# A helical minibinder against a Sphingomonadales copper-binding protein

Target, a copper-binding protein from Sphingomonadales: MNSLFKSSIPLAATLFVLSACNDSQTAPEADATATNSAIDGMDETQAAPAIVKAKSTGTITAIDTTAGTVTLDHAAIPEVEWPAMTMGFAADPALLDDVQVGDKVAFDVEITGSSGKVTAITKQ

Starting binder, 66 residues: SPSSRLRRRLRRIIRRIRRMLERMARMIQRIIRRLERRGNRELAQIFYSPPIMIHRQIARLKRLED

Co-folded model of the target and the binder:
Amino acid sequence: MNSLFKSSIPLAATLFVLSACNDSQTAPEADATATNSAIDGMDETQAAPAIVKAKSTGTITAIDTTAGTVTLDHAAIPEVEWPAMTMGFAADPALLDDVQVGDKVAFDVEITGSSGKVTAITKQ
Amino acid sequence: SPSSRLRRRLRRIIRRIRRMLERMARMIQRIIRRLERRGNRELAQIFYSPPIMIHRQIARLKRLED
């Protein structure tokens, strides 16, 4: 009971879609304007290089005292609308003497753009 | 009412876009974590900005969903 041979098509995917890219392919976002109405209203898209001081908490995932950095898996920082994320921060190596990888800490940070410098850190 | 149906349809579309953005941000965060664990901090820094920008848009979309 096993005799099957036959199959004919189904669908000859003759889709030799080739690369004919003219550099500007815009078909997918033909309606991007319709989805981009997030601009109205309260925004703060000024890319000011101002320093924002904030506080947060997190868990240390790496320390590099030679480079003067600490990597933190930190809670959101609403003052700059940063989410909870893992990020490396500059830190004076002296601040890192009392902490180690795995510690939960509270920290003060000065944020500029997408970077930050830890100015105080306290083991929780 | 027809405008009520349109609003519900728009809300579902917005929610679908928000979920897609959330998945993209999580993927980028996994890349960052992998680079940081390998000590490749300079390369990880290039990826810090996209999740920050994506999460700002997620917050705006959430306000539109209610």
């Amino acid at each position: 009971m096993n005799s099957l041979f036959k199959s004919s098509i189904p669908l000859a995917a003759t889709l030799f879609v080739l690369s004919a890219c003219n550099d500007s392919q815009t078909a997918p976002e033909a309606d991007a304007t319709a989805t981009n109405s997030a601009i109205d209203g309260m925004d703060e898209t000024q890319a000011a290089p101002a320093i924002v001081k904030a506080k947060s908490t997190g868990t240390i995932t790496a320390i590099d005292t030679t480079a003067g950095t600490v990597t933190l898996d930190h809670a959101a920082i609403p003052e700059v609308e940063w989410p909870a994320m893992t990020m490396g921060f500059a830190a004076d190596p002296a601040l890192l003497d009392d902490v180690q990888v795995g510690d939960k800490v509270a920290f003060d940070v000065e944020i500029t753009g997408s970077s930050g410098k830890v100015t105080a850190i306290t083991k929780q | 009412s027809p405008s009520s149906r349109l609003r519900r349809r728009l809300r579902r579309i917005i929610r679908r876009i928000r979920r897609m953005l959330e998945r993209m941000a999580r993927m980028i965060q996994r890349i960052i974590r992998r680079l940081e664990r390998r000590g490749n901090r300079e390369l990880a820094q290039i990826f810090y900005s996209p999740p920050i920008m994506i999460h700002r848009q997620i917050a705006r979309l959430k306000r539109l969903e209610d």

The site combined target strands, bearing D64, T69, T71 and M85 to G88, with loops bearing V80 to A84 and S114. From binder helix 1, Q29 rested on target M85, while R33 and E36 hydrogen-bonded to target T86 and T71, respectively. From helix 2, R41 reached target D64 and T69, Y48 met target M87 and G88, and I52 lay against target W82, M85 and S114. Further along, H55 touched target P83, and R56 engaged target V80 and E81.

Each effect below rests on a computed assessment of a predicted structure, with nothing measured. Every variant was made from, and compared with, the parent sequence, meaning the best design up to that point.

## The target loops around P83 and S114

The substitution S49E, in helix 2, had a negative predicted effect. The serine had only grazed target S114, and with a longer, charged glutamate the binder could not be placed with confidence. So marginal a contact offered little explanation.

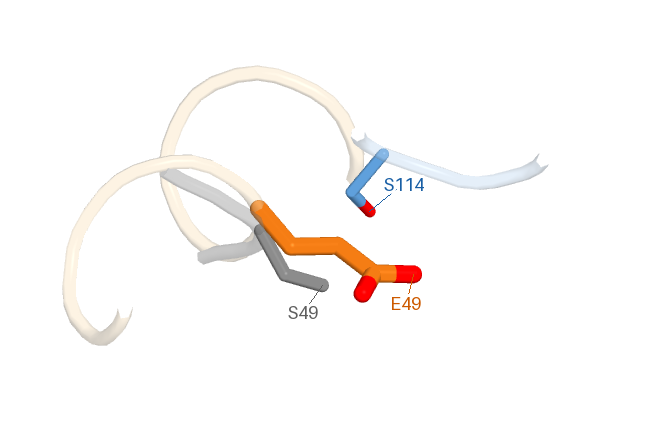
S49E beside target S114, with the old side chain in gray, the new one in orange and the target in blue. Here and below, any dashes link polar atoms that lie close in one sampled model; the text follows the consensus of the predictions, so the two can differ.

For Q29K, in helix 1, the predicted effect was positive. Lysine kept the glutamine's contact with target M85, added packing against target P83 and hydrogen-bonded to the backbone of target A84. Its long, amine-tipped chain probably suited a loop offering both nonpolar surface and backbone carbonyls. As the binder shifted, E36 gained a hydrogen bond to the target G88 backbone and I52 left target M85. Q29K was carried forward.

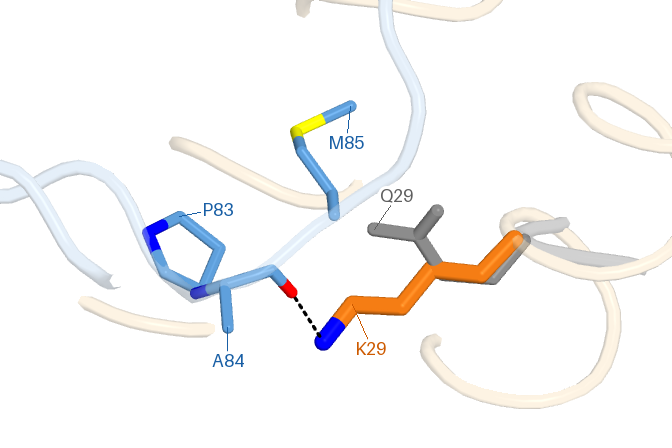
Q29K with target P83, A84 and M85.

Together, P51A and H55Y in helix 2 had a large positive predicted effect. Alanine, like proline, only brushed target P83 and M85, though it may have favored a more regular helix. Histidine had touched only target P83, whereas the larger tyrosine ring covered E81, W82 and P83 of that loop. The binder moved, bringing I32 onto target T86 and Y48 onto target M85, while K29 left target M85 and E36 lost its new backbone bond. Neither substitution was tested alone, and both entered the parent sequence.

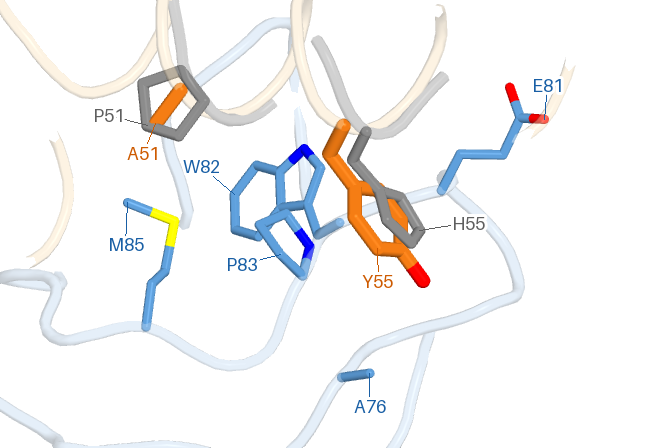
P51A and H55Y with target E81, W82, P83 and M85.

## The target strands and the adjoining edge

Y48R, in helix 2, gave a strongly negative predicted effect. Tyrosine had lain against target M85 and M87 and hydrogen-bonded to the target G88 backbone, but arginine left no reliable binding arrangement. Methionines pair well with aromatic rings, and a flexible, charged side chain was probably a poor replacement.

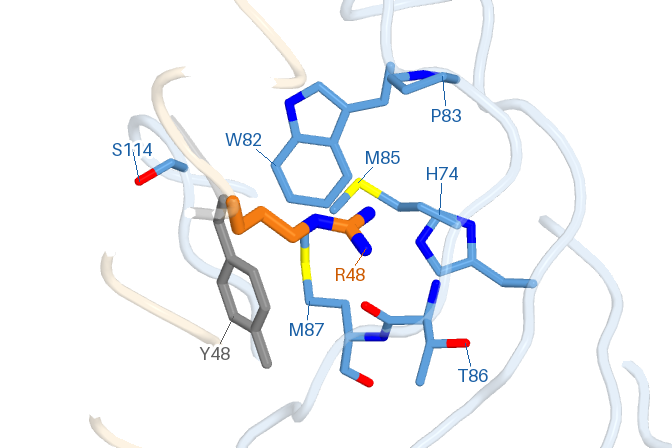
Y48R with target W82, M85, T86 and M87.

The predicted effect of E36F, in helix 1, was negative. Phenylalanine retained the glutamate's packing on target T71 and T86 and extended it to target M87 and G88. However, the binder shifted and I52 lost target S114, suggesting that the bulky ring gained local contact at the expense of the overall fit.

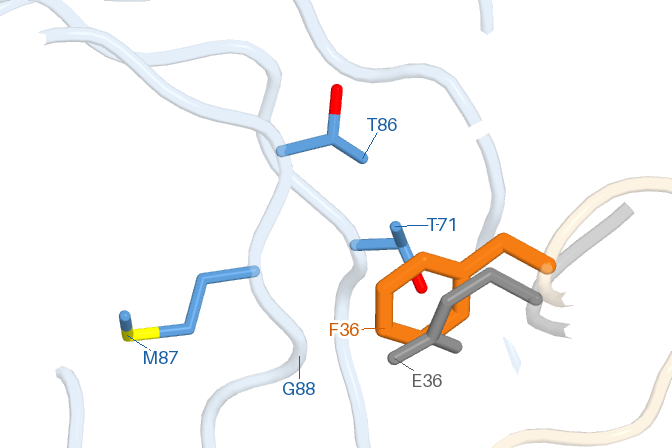
E36F with target T71, T86, M87 and G88.

Combining S49E with P50L in helix 2 produced a large negative predicted effect. S49 had skimmed target S114 and P50 had lacked a steady partner, yet the variant had no dependable placement. The old contacts did not explain the loss.

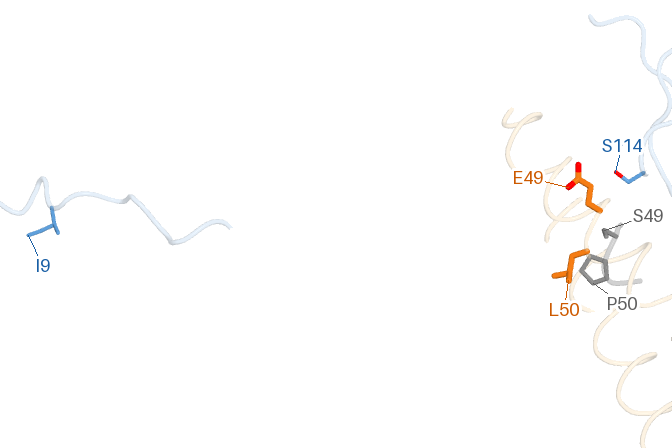
S49E and P50L with target I9 and S114.

For R33K in helix 1 with A51V in helix 2, the predicted effect was strongly negative. Lysine exchanged the arginine's faint contact with target T86 for a salt bridge to target D73. Valine pressed against target M85, which alanine had only brushed, and K29 lost target P83. Valine's branched side chain suits helices less well than alanine's, which may have mattered, but the two substitutions were not separated.

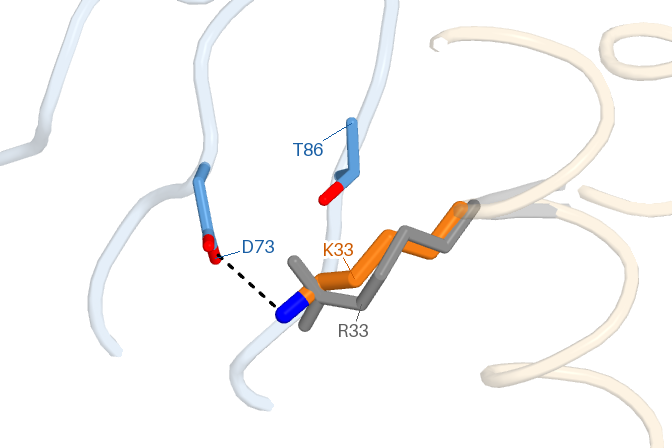
R33K with target D73 and T86.

## The surface around target W82 and its flanks

I17V in helix 1 and I52A in helix 2 together had a large negative predicted effect. I17 had made no lasting target contact, whereas I52 had sat against target W82 and S114. No convincing complex emerged, plausibly because alanine was too short to cover the tryptophan, although I17V could have affected the binder's own fold.

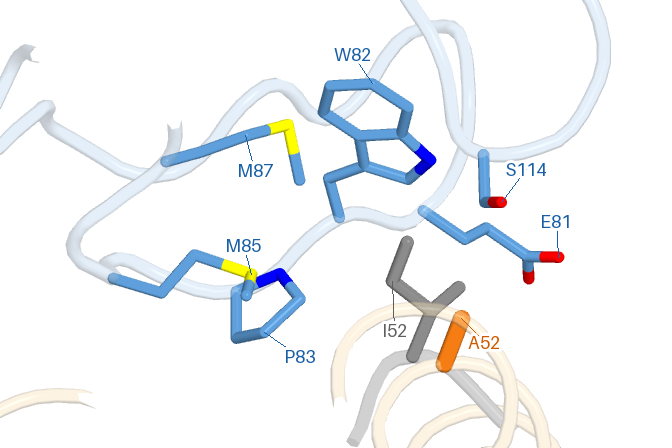
I52A with target W82, M85, M87 and S114.

A strongly negative predicted effect followed from E36D in helix 1 with R56P in helix 2. E36 had rested on target T71 and T86. R56 had packed and formed a salt bridge with target E81, and hydrogen-bonded to the target V80 backbone. The variant's position on the target was uncertain. Aspartate shortens the reach, while proline removes the charge and disrupts helices, so either could have contributed.

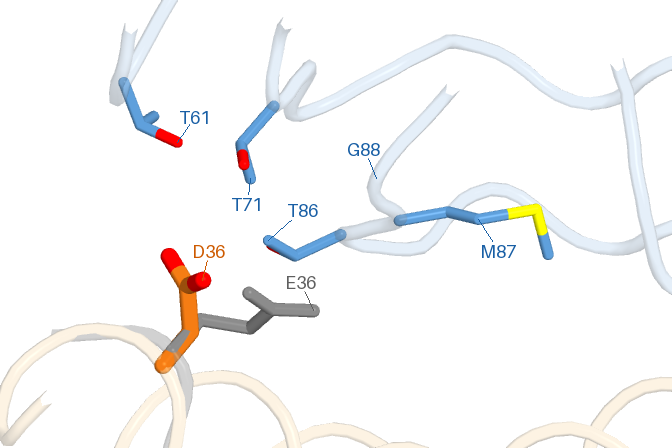
E36D with target T71, T86, M87 and G88.

On its own, I52Q had a large negative predicted effect. The isoleucine's packing against target W82 and S114 gave way to a complex that could not be modelled reliably. Glutamine is similar in size but polar, so this position appeared to need nonpolar character as well as bulk.

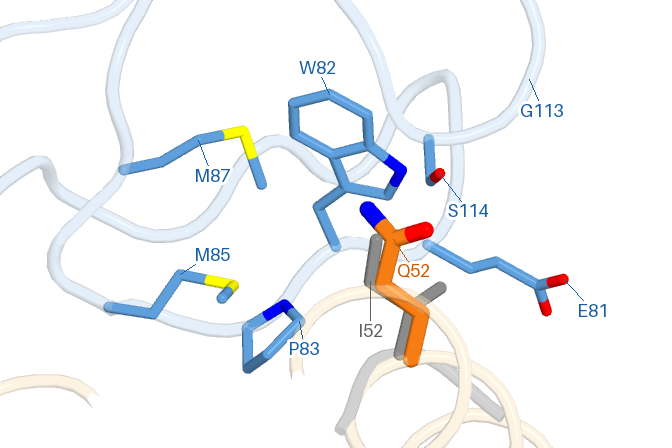
I52Q with target W82, M85, M87 and S114.

The predicted effect of S49N with M53N, both in helix 2, was neutral. N49 turned a glancing contact with target S114 into a hydrogen bond, but I52 lost its packing on that same serine, perhaps cancelling the gain. Position 53 had no steady partner before or after. The parent sequence was retained.

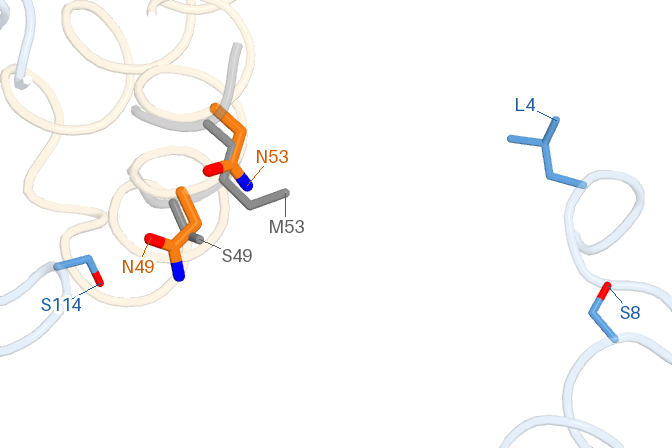
S49N and M53N with target L4, S8 and S114.

Pairing L21F in helix 1 with R56Y in helix 2 gave a strongly negative predicted effect. L21 had made no consistent target contact, and the variant found no trustworthy placement. Tyrosine could not reproduce the arginine's salt bridge with target E81. Both replacements of R56 thus suggested a need for its charge, though each came with a second substitution.

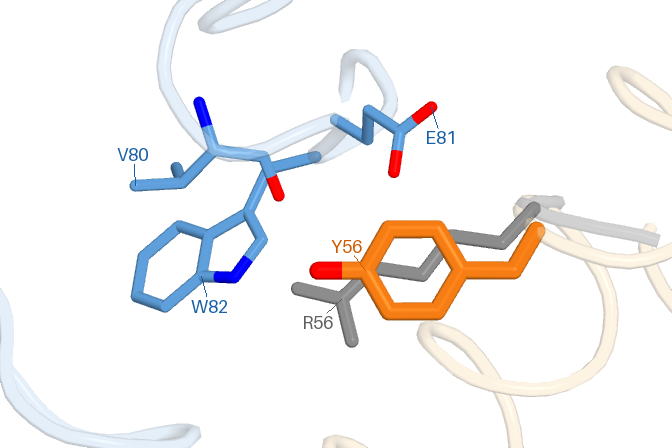
R56Y with target V80, E81 and W82.

## Contacts near target D64, S114 and M87

N40V, in the binder's connecting loop, and R41K, in helix 2, together had essentially no predicted effect. Neither residue at position 40 held on to the target. In the parent sequence R41 lay against target T69 and G88, whereas lysine formed a salt bridge with target D64. The binder shifted and I32 left target T86, possibly making an even trade. Neither substitution was kept.

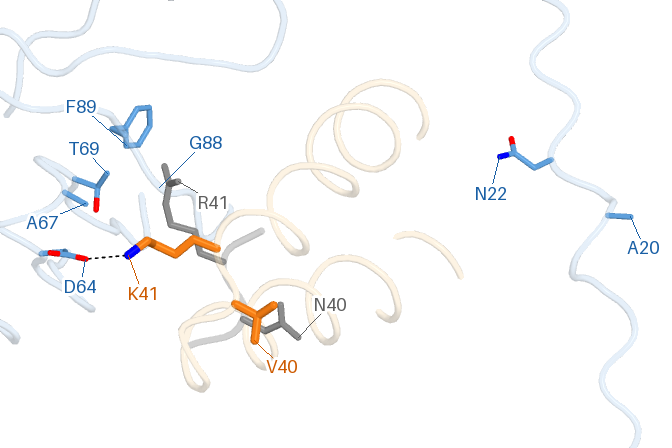
N40V and R41K with target D64, T69 and G88.

With A25L in helix 1 and S49E in helix 2, the predicted effect was positive. Position 25 made no steady target contact in either form, E49 only grazed target S114 as serine had, and K29 lost target P83. These contacts did not account for the gain. S49E had been unfavorable in other sequences, so its effect may have depended on context, and A25L was never tested alone. Both joined the parent sequence.

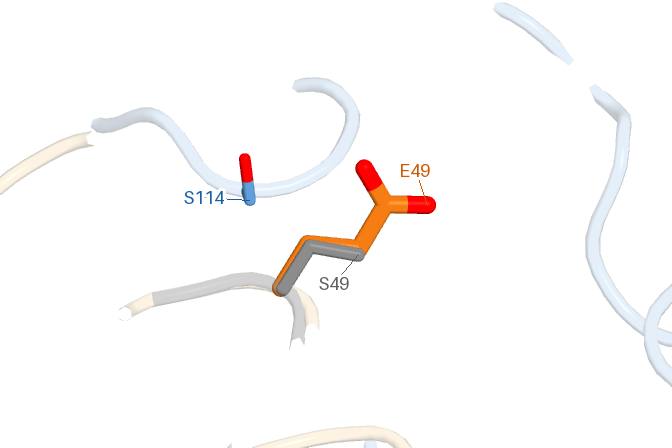
S49E with target S114.

Y48E with P50L, both in helix 2, had a negative predicted effect. Glutamate still lay against target M85 and M87 but lacked the tyrosine's hydrogen bond to the target G88 backbone. Position 50 remained without a regular partner. A carboxylate probably suited the two methionines less well than a ring did.

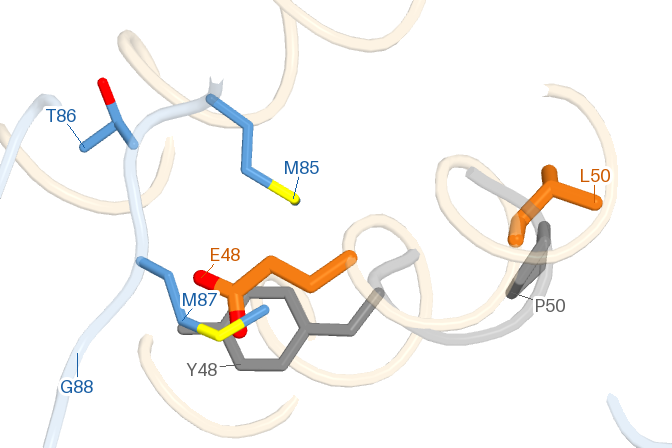
Y48E and P50L with target M85, T86, M87 and G88.

When Y48E was paired with M53A in the same helix, the predicted effect was strongly negative. Contact with target M85 and M87 again survived while the bond to target G88 disappeared, and position 53 made no stable target contact either way. The shared loss pointed to Y48, consistent with Y48R, but the contacts did not explain why this pair fared worse than the previous one.

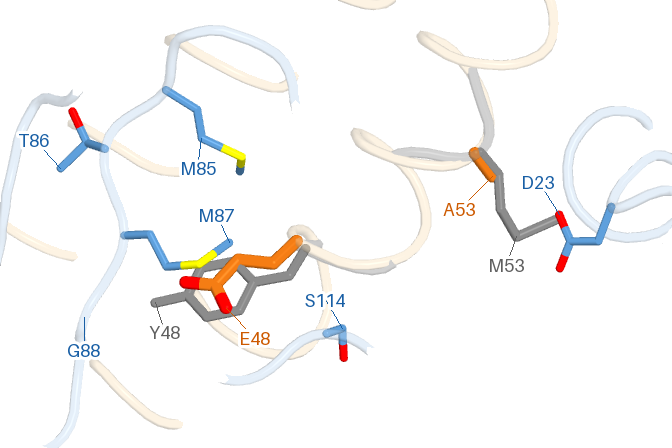
Y48E and M53A with target M85, M87, G88 and S114.

## The interface as a whole

The best design carried A25L, Q29K, S49E, P51A and H55Y: SPSSRLRRRLRRIIRRIRRMLERMLRMIKRIIRRLERRGNRELAQIFYEPAIMIYRQIARLKRLED

Relative to the start, their combined predicted effect was strongly positive, and the interface was modelled with confidence.

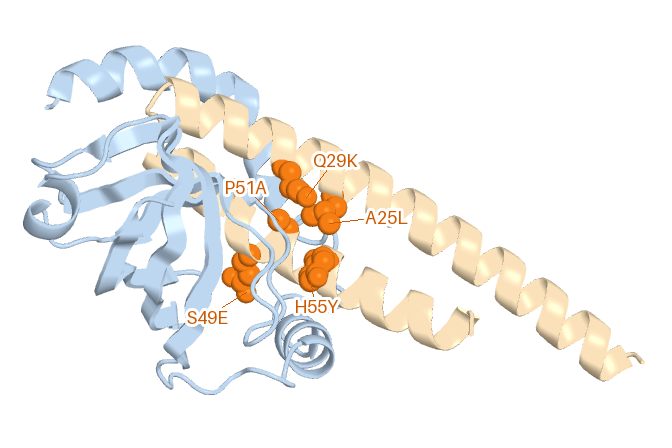
The final complex, with the target in pale blue, the binder in pale orange and side chains that differ from the start as orange spheres.

The predictions favored an aromatic and nonpolar face on helix 2. Its best-supported members were tyrosine at 48, covering target M85 and M87 while bonding to the target G88 backbone, and isoleucine at 52, against target W82 and S114. Paired substitutions also supported tyrosine at 55 across target E81 to P83, a small alanine at 51, and arginine at 56 for target E81 and the V80 backbone.

On helix 1, they favored lysine at 29, reaching the target A84 backbone and M85, and glutamate at 36 against target T71 and T86, with I32 also resting on target T86. Binder R41 ended in a salt bridge with target D64, a role that lysine also appeared able to fill.

The predictions argued against charged residues at 48, a polar residue at 52 and a bulky ring at 36. Less directly, they disfavored shrinking I52 or replacing R56. Added contacts alone did not ensure a better predicted interface, and every gain preserved Y48, I52 and R56.